Researcher: The target is a YokE-like PH domain-containing protein from Treponema, possibly just one domain of it.

Target sequence: MNEERKQFFIELEKKIGDAVEELEFVCINADKKTYAALSLVSSRSELWGLLVFCAHGLYFYVSPSENFMAQMFREMTHGKKPSEQLIDFGRIEAFETELPPKKWYNIFFTDVKHRVDASFALEKNRYYFTMTTLAPAAGVQERIQKKLRGISAST

Starting minibinder: QYKKLTEDEVESVISALFRAVLELLNNGTKDPEAAEKAVERTLKERNVNVSYFRSYIFIILIVVEEN

Computed backbone of the complex, before any changes:
Amino acid sequence: MNEERKQFFIELEKKIGDAVEELEFVCINADKKTYAALSLVSSRSELWGLLVFCAHGLYFYVSPSENFMAQMFREMTHGKKPSEQLIDFGRIEAFETELPPKKWYNIFFTDVKHRVDASFALEKNRYYFTMTTLAPAAGVQERIQKKLRGISAST
Amino acid sequence: QYKKLTEDEVESVISALFRAVLELLNNGTKDPEAAEKAVERTLKERNVNVSYFRSYIFIILIVVEEN
């Protein structure tokens, strides 16, 4: 498993072009115009992908690579190819994240503890979307903020 | 005997795997074995071949180990 893990990261770094530090599994929820503004394509409001913390960027990567994930997906879906998509959130103008407001009743709602609210600017408009994170959102949102500050300091 | 899944069926399975492990992490469980068992149970309940989702299982376990 350690060797398979090493190969996975090698292939992912090759596809992204940046050294991978951490992964998170997220589901973006957005409307069609927001996906277009992100330069992402989704036929649904939900879009599953990897949030990849890299040395020089913060990426959202959709669909498995041409390795084992792409082969498995094609076999399961009558040969329909998944569209590989990659964007760098670090290059998006005024990209902001926040946690949902902390209310006492929110401790009873699992989805709220795993939601990050996001927004960004494009051509005088502000667009909004959410991310549902596999790990608890507080830690993920903190890592996003730290990465974005680090990217901004380097450029 | 494995049926081919539609795109919507694949998305539904991924969502179910995601939520099963999300519940574990939300409760403070960071044990990869518990996550693997939850994933296997979810796939068996949906009557899908575990090997077809191995990549997603692998990604999920990486996230569990990181947190």
């Amino acid at each position: 498993m350690n060797e398979e893990r090493k190969q996975f990261f090698i292939e992912l770094e090759k596809k992204i072009g940046d050294a991978v530090e951490e992964l998170e599994f997220v589901c973006i929820n957005a409307d069609k115009k927001t996906y277009a503004a992100l330069s992402l394509v989704s036929s649904r409001s939900e879009l599953w992908g990897l949030l990849v913390f890299c040395a020089h960027g913060l990426y959202f990567y959709v669909s498995p690579s041409e390795n084992f994930m792409a082969q498995m997906f094609r076999e399961m879906t009558h040969g329909k190819k998944p569209s590989e998509q990659l964007i760098d959130f670090g290059r998006i103008e005024a990209f902001e994240t926040e946690l949902p407001p902390k209310k006492w009743y929110n401790i009873f709602f699992t989805d709220v503890k795993h939601r990050v609210d996001a927004s960004f600017a494009l051509e005088k408009n502000r667009y909004y979307f959410t991310m549902t994170t596999l790990a608890p959102a507080a830690g993920v949102q903190e890592r996003i903020q730290k990465k974005l500050r680090g990217i901004s300091a380097s450029t | 005997q494995y049926k081919k899944l539609t795109e919507d069926e694949v998305e539904s399975v991924i969502s179910a795997l995601f939520r099963a492990v999300l519940e574990l992490l939300n409760n403070g469980t960071k044990d990869p074995e518990a996550a693997e068992k939850a994933v296997e149970r979810t796939l068996k309940e949906r009557n899908v071949n575990v090997s077809y989702f191995r990549s997603y299982i692998f990604i999920i376990l990486i996230v569990v180990e990181e947190n």

Where does the binder sit?

Modeller: Its first and third helices lie across target strands bearing F25 and W48, and the neighbouring loop residue L134. Around this hydrophobic patch are the target's R44, H114, and a helix carrying E4, R5 and F8. Every structure and outcome I describe is a computational prediction of the interface, with nothing measured. Each design is compared with the baseline, the best one so far.

Researcher: Before I put I14→K, N26→D and E66→S on the order sheet, do they hurt binding?

Modeller: No, they are predicted to help greatly, and this becomes the baseline. In the first helix, K14 keeps isoleucine's contact with target W48 and adds a salt bridge to target E66. Where N26 rested against target T110 and H114, D26 pairs with K113 and hydrogen-bonds to H114. At the end of the third helix, S66 trades a hydrogen bond to the target's L23 backbone for one to R5. Better charge pairing may explain the gain, but no change can be credited alone.

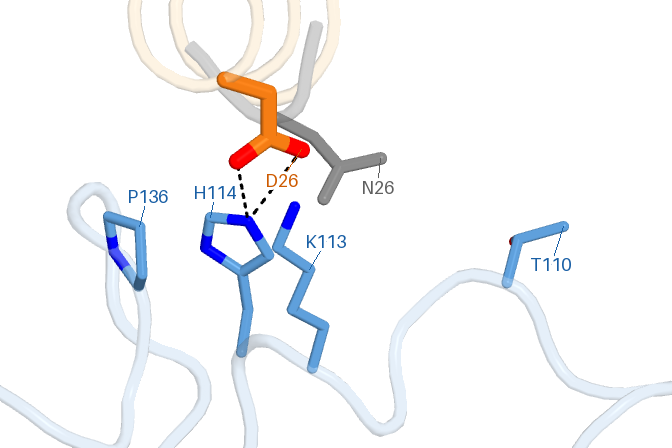
N26→D near target T110, K113 and H114, with the old side chain gray, the new one orange and target residues blue. The close-ups each come from a single predicted structure, whose polar contacts are dashed; a bond that most other predictions lack is treated as absent in the text.

Researcher: Does F58→R leave the target bound more firmly?

Modeller: No, just as firmly in the prediction, so the baseline stays. In the third helix, F58 touches target M1, E4 and F8. Arginine reaches only E4, forming a salt bridge, while the binder's E65 loses its bridge to target R5. The gains and losses may cancel.

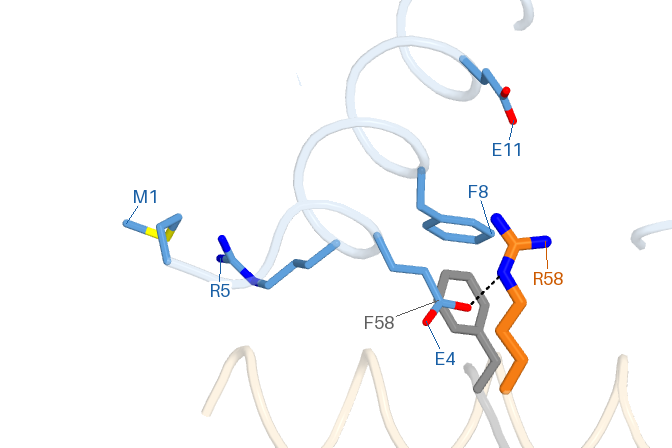
F58→R beside target M1, E4 and F8.

Researcher: How does Y56→F alter recognition of the target?

Modeller: Predicted recognition improves, and F56 joins the baseline. Both rings lie against target F25 and W48 from the third helix, so the contacts don't explain the gain. Perhaps tyrosine's hydroxyl fits poorly there, or costs energy to strip of water.

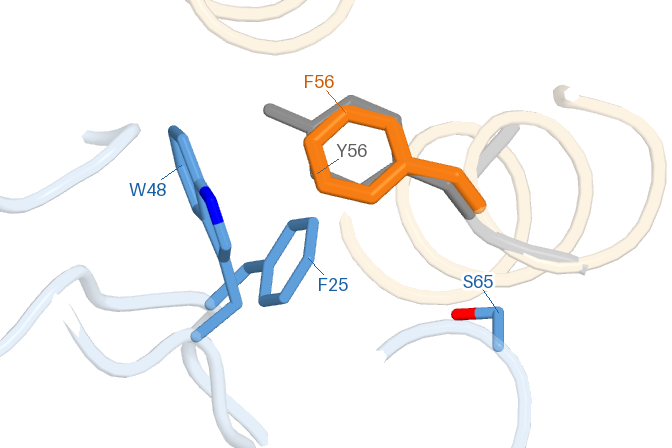
Y56→F beside target F25 and W48.

Researcher: Is F56→H an improvement over the baseline?

Modeller: No, it's predicted to be on par, and F56 stays. Histidine meets the same target residues, F25 and W48. Since this more polar ring is tolerated, tyrosine's drawback may be its extra length more than its polarity.

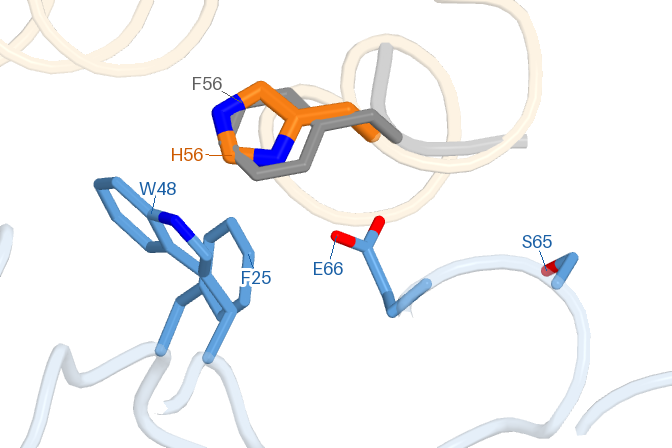
F56→H beside target F25 and W48.

Researcher: Would L22→Q with S55→H hurt binding?

Modeller: No, the pair is predicted to help, and both enter the baseline. In the first helix, Q22 keeps leucine's contacts with target H114 and L134, and its amide adds a hydrogen bond to the T133 backbone. In the third, S55 only grazed target S65, whereas the longer histidine hydrogen-bonds to S63. The binder's E7 also gains a salt bridge with target R44. The added polar contacts plausibly help, though I can't divide the credit.

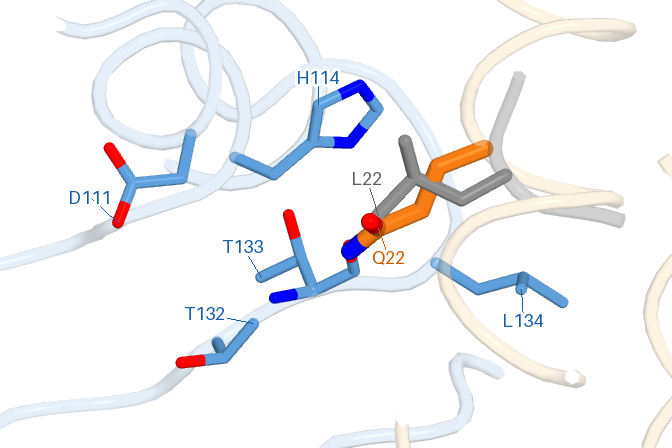
L22→Q among target H114, T133 and L134.

Researcher: I'm curious whether E7→D with F56→L holds the target more firmly.

Modeller: No, less firmly by prediction, so neither is kept. E7, early in the first helix, bridges to target R44 and touches F73, but the shorter aspartate hardly reaches R44. L56 keeps target F25 and loses W48, which all the rings tried there reach. The binder's H55 also switches its hydrogen bond from target S63 to S65. Lost reach at either changed position could be responsible.

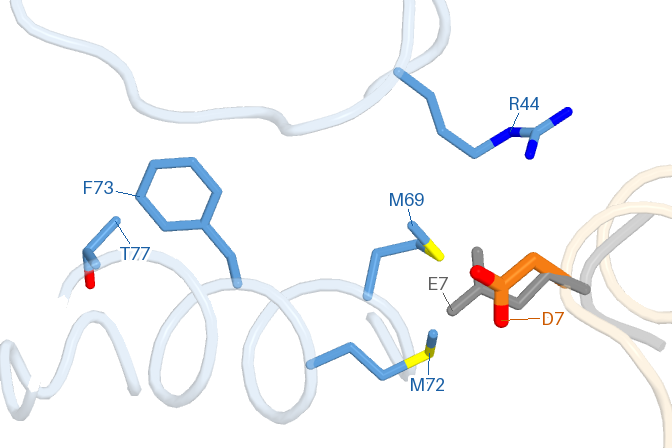
E7→D near target R44 and F73.

Researcher: What do E7→I, I60→Y and E65→Y do to recognition?

Modeller: Predicted recognition worsens sharply, and the baseline stands. I7 still touches target R44 but has no charge to pair with it. In the third helix, Y65 replaces a salt bridge to target R5 with simple contact against M1 and R5, and Y60 meets target F25 as isoleucine did. Removing acids from both arginines may be costly, or the bulky tyrosines may fit badly. This design can't distinguish those explanations.

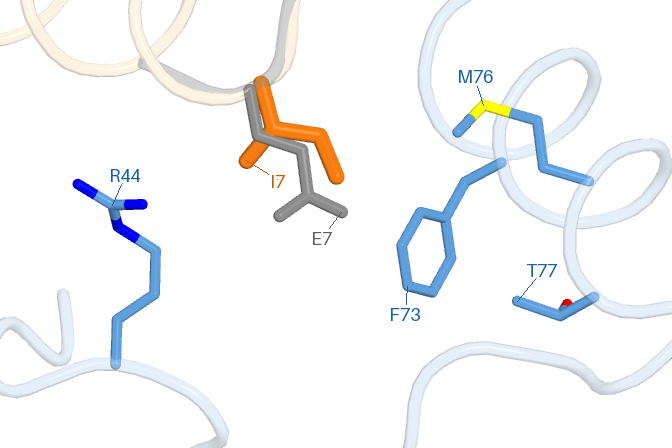
E7→I near target R44 and F73.

Researcher: Is the design with T6→N, E11→Q and I59→L an improvement?

Modeller: No, it comes out level in the prediction and isn't adopted. Loop position 6 makes no lasting contact either way. In the first helix, Q11 keeps the hydrogen bond to target W48 and removes a negative charge beside E46. In the third, L59 holds target F8 and F25 but loses L50. The binder's E7 also loses its bridge to target R44, so that bridge alone seems unlikely to explain the earlier setbacks.

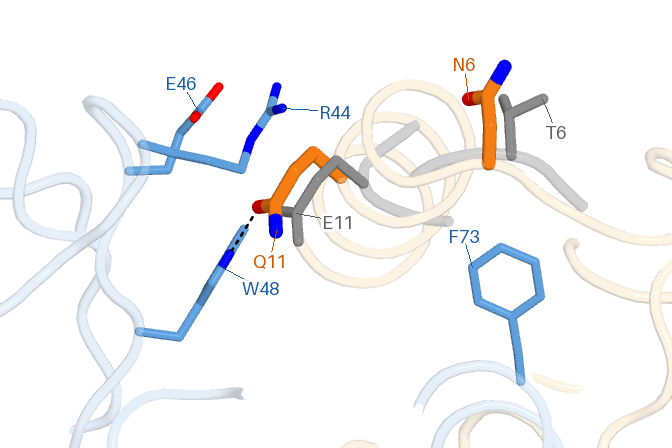
E11→Q and T6→N, with target R44, E46, W48 and F73.

Researcher: Before I order T6→K, R54→E and F58→L, does binding suffer?

Modeller: No, the predicted effect is essentially neutral, and the baseline holds. Binder positions 6 and 54 stay clear of the target, which probably explains why their charge matters little. L58 keeps target E4 and exchanges M1 and F8 for R5, another sign that this position needs no ring.

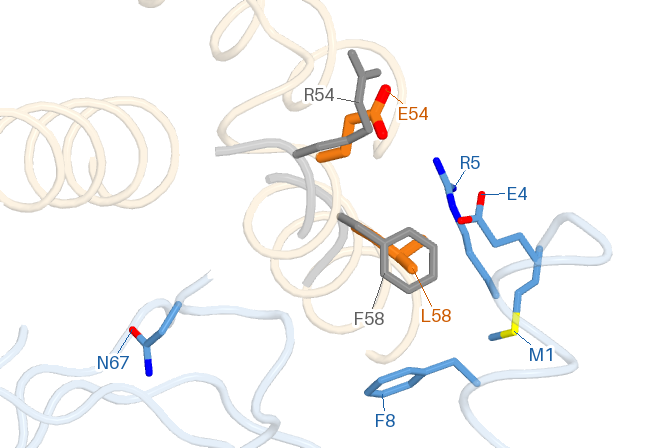
F58→L and R54→E, with target M1, E4, R5, F8 and N67.

Researcher: Do D8→R, S51→D and E65→D give a firmer hold?

Modeller: No, the modelled hold is just as firm, so none is carried forward. In the first helix, R8 gives up aspartate's salt bridge to target R44, perhaps affordably because the binder's E7 also serves that arginine. Position 51, in the third helix, stays off the target, and D65 still pairs with target R5 despite being shorter.

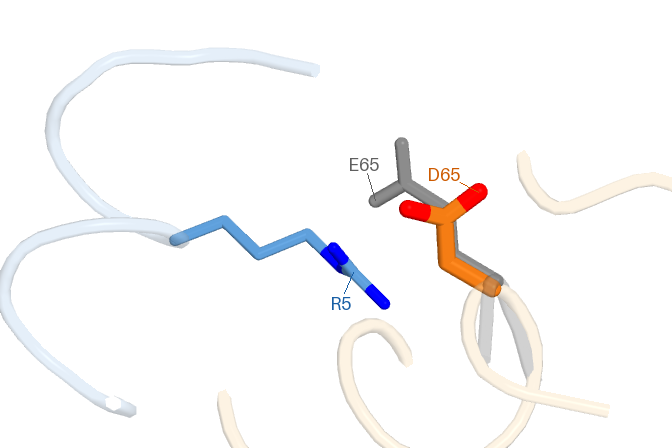
E65→D beside target R5.

Researcher: How do F18→L and I62→V alter recognition?

Modeller: Predicted recognition is unchanged, as is the baseline. F18 reaches from the first helix across target F25, W48, T132, T133 and L134. Leucine loses the threonines but keeps the hydrophobic partners, which may be enough. In the third helix, the smaller V62 retains target R5 and F8 while losing F9.

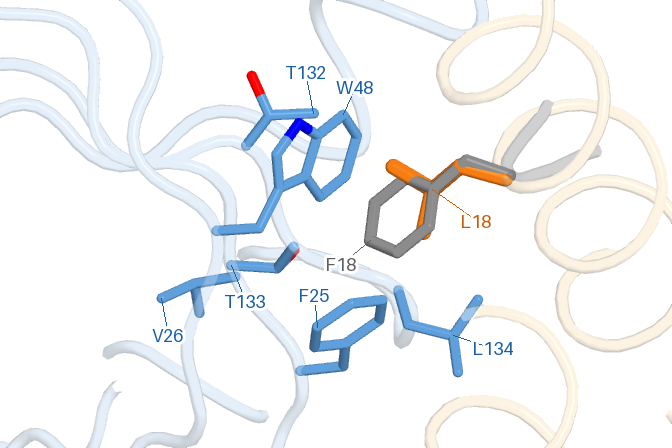
F18→L among target F25, W48, T132, T133 and L134.

Researcher: Does E65→G improve on the baseline?

Modeller: No, it's predicted to be on par, and E65 stays. Glycine gives up the salt bridge to target R5, while bridges appear from the binder's E7 to target R74 and from its K14 to target E66. Either those compensate, or the R5 bridge contributes little.

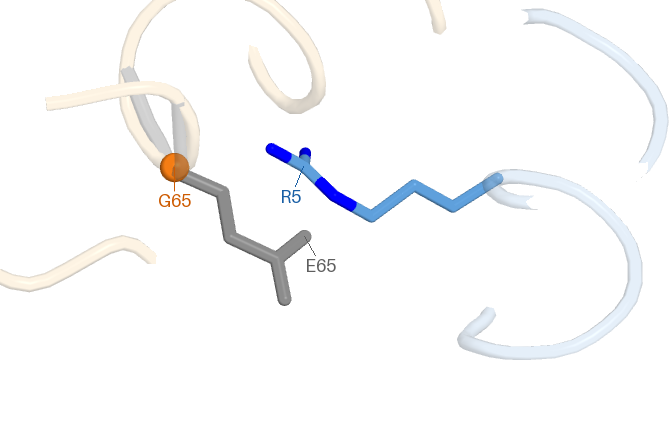
E65→G beside target R5.

Researcher: Would L5→Y, S51→N and V64→Y harm binding?

Modeller: No, they are predicted to be neutral, and the baseline is kept. Y5, in the opening loop, and N51 go from no lasting contact to brushing target F73 and N67, respectively. Y64, in the third helix, skims target L134 just as valine did. These positions seem too peripheral for extra bulk to count.

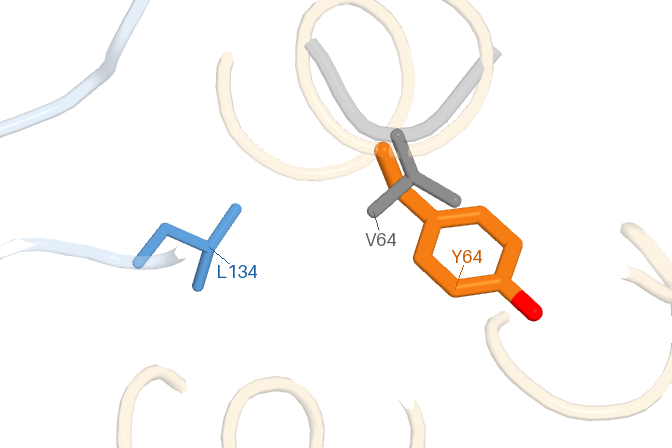
V64→Y near target L134.

Researcher: Is the target bound more firmly with L5→F and I62→V?

Modeller: No, about as firmly in the prediction, so neither is adopted. F5 reaches target M69, which leucine did not, while V62 keeps target F9 and loses R5 and F8. Valine's partners differ from last time, suggesting that position 62 needs no exact fit.

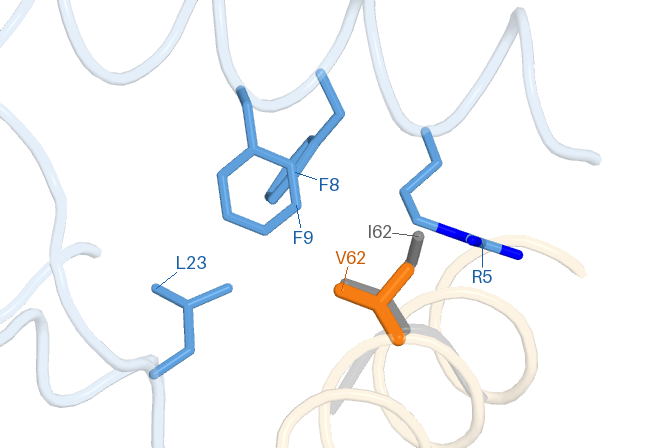
I62→V beside target R5, F8 and F9.

Researcher: How does recognition respond to T6→N and S51→E?

Modeller: It is predicted to stay the same, and we keep the baseline. Neither binder position engages the target before or after, so the new amide and acid presumably face water.

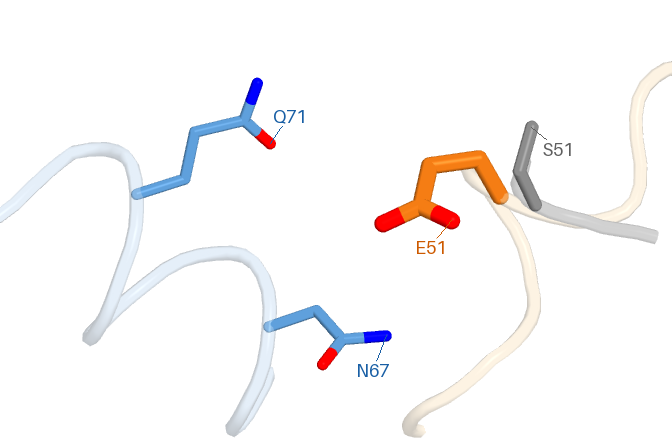
S51→E with target N67 and Q71.

Researcher: Is F58→G an improvement?

Modeller: No, it's computed to be on par, and F58 remains. Glycine loses the ring's contacts with target M1, E4 and F8, while the binder's K14 regains its bridge to target E66. With arginine and leucine also tolerated, position 58 appears to contribute little, despite its contacts.

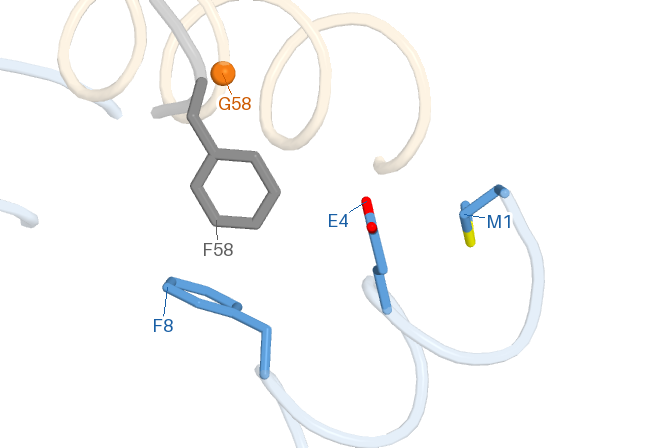
F58→G beside target M1, E4 and F8.

Researcher: Before F18→I and D26→S go on the order sheet, do they hurt binding?

Modeller: Yes, predicted binding suffers, so both are dropped. I18 keeps target F25, W48 and L134 and loses T132 and T133, just as the tolerated leucine did, so those losses don't explain it. S26 keeps the hydrogen bond to target H114 but loses the other contact with it, and the negative charge. That could matter, as could isoleucine's branching near the backbone, but neither change is isolated.

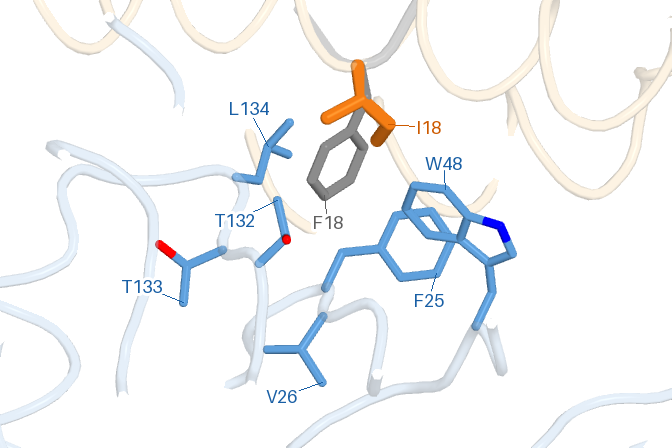
F18→I among target F25, W48, T132, T133 and L134.

Researcher: Does T6→N alone leave the target bound more firmly?

Modeller: No, just as firmly by prediction, and T6 stays. Neither side chain holds on to the target from this loop, which fits the neutral designs that included this change before.

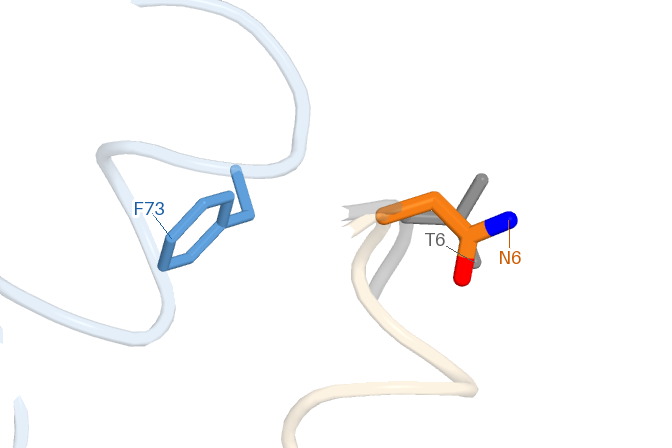
T6→N with target F73.

Researcher: Which design is best overall?

Modeller: The one carrying I14→K, L22→Q, N26→D, S55→H, Y56→F and E66→S. It is predicted to bind far better than the start, and its interface is modelled with confidence.

Final sequence: QYKKLTEDEVESVKSALFRAVQELLDNGTKDPEAAEKAVERTLKERNVNVSYFRHFIFIILIVVESN

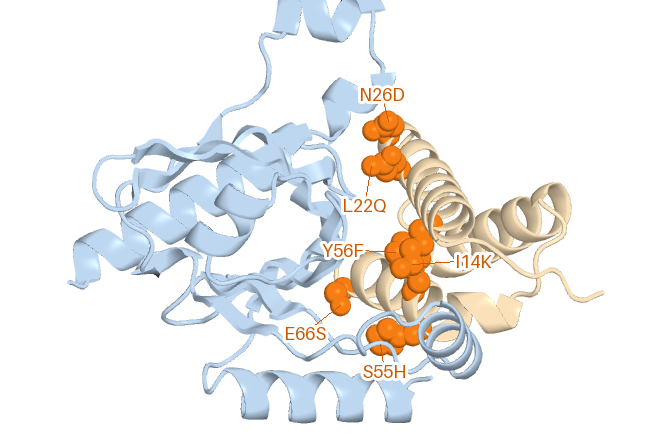
The final complex, with the target pale blue, the binder pale orange and side chains that differ from the start as orange spheres.

Researcher: So what does this target want from a binder?

Modeller: The predictions favor hydrophobic cover over target F25, W48 and L134, supplied by binder positions 18, 56, 59, 60 and 63. Position 56 has the clearest evidence, preferring phenylalanine or histidine to tyrosine. Phenylalanine or leucine suits 18, and the best design has aliphatic side chains at the others.

Around that patch, they favor polar side chains that reach a partner: Q22 to the target's T133 backbone, D26 to target H114, H55 to target S63 and S66 to target R5, along with K14 against target W48 and an acid near target R44. That evidence comes from grouped changes, and individual salt bridges come and go. Binder positions 5, 6, 51, 54, 58 and 64 look permissive.

The combinations to avoid are D7 with L56, I18 with S26, and above all I7 with Y60 and Y65.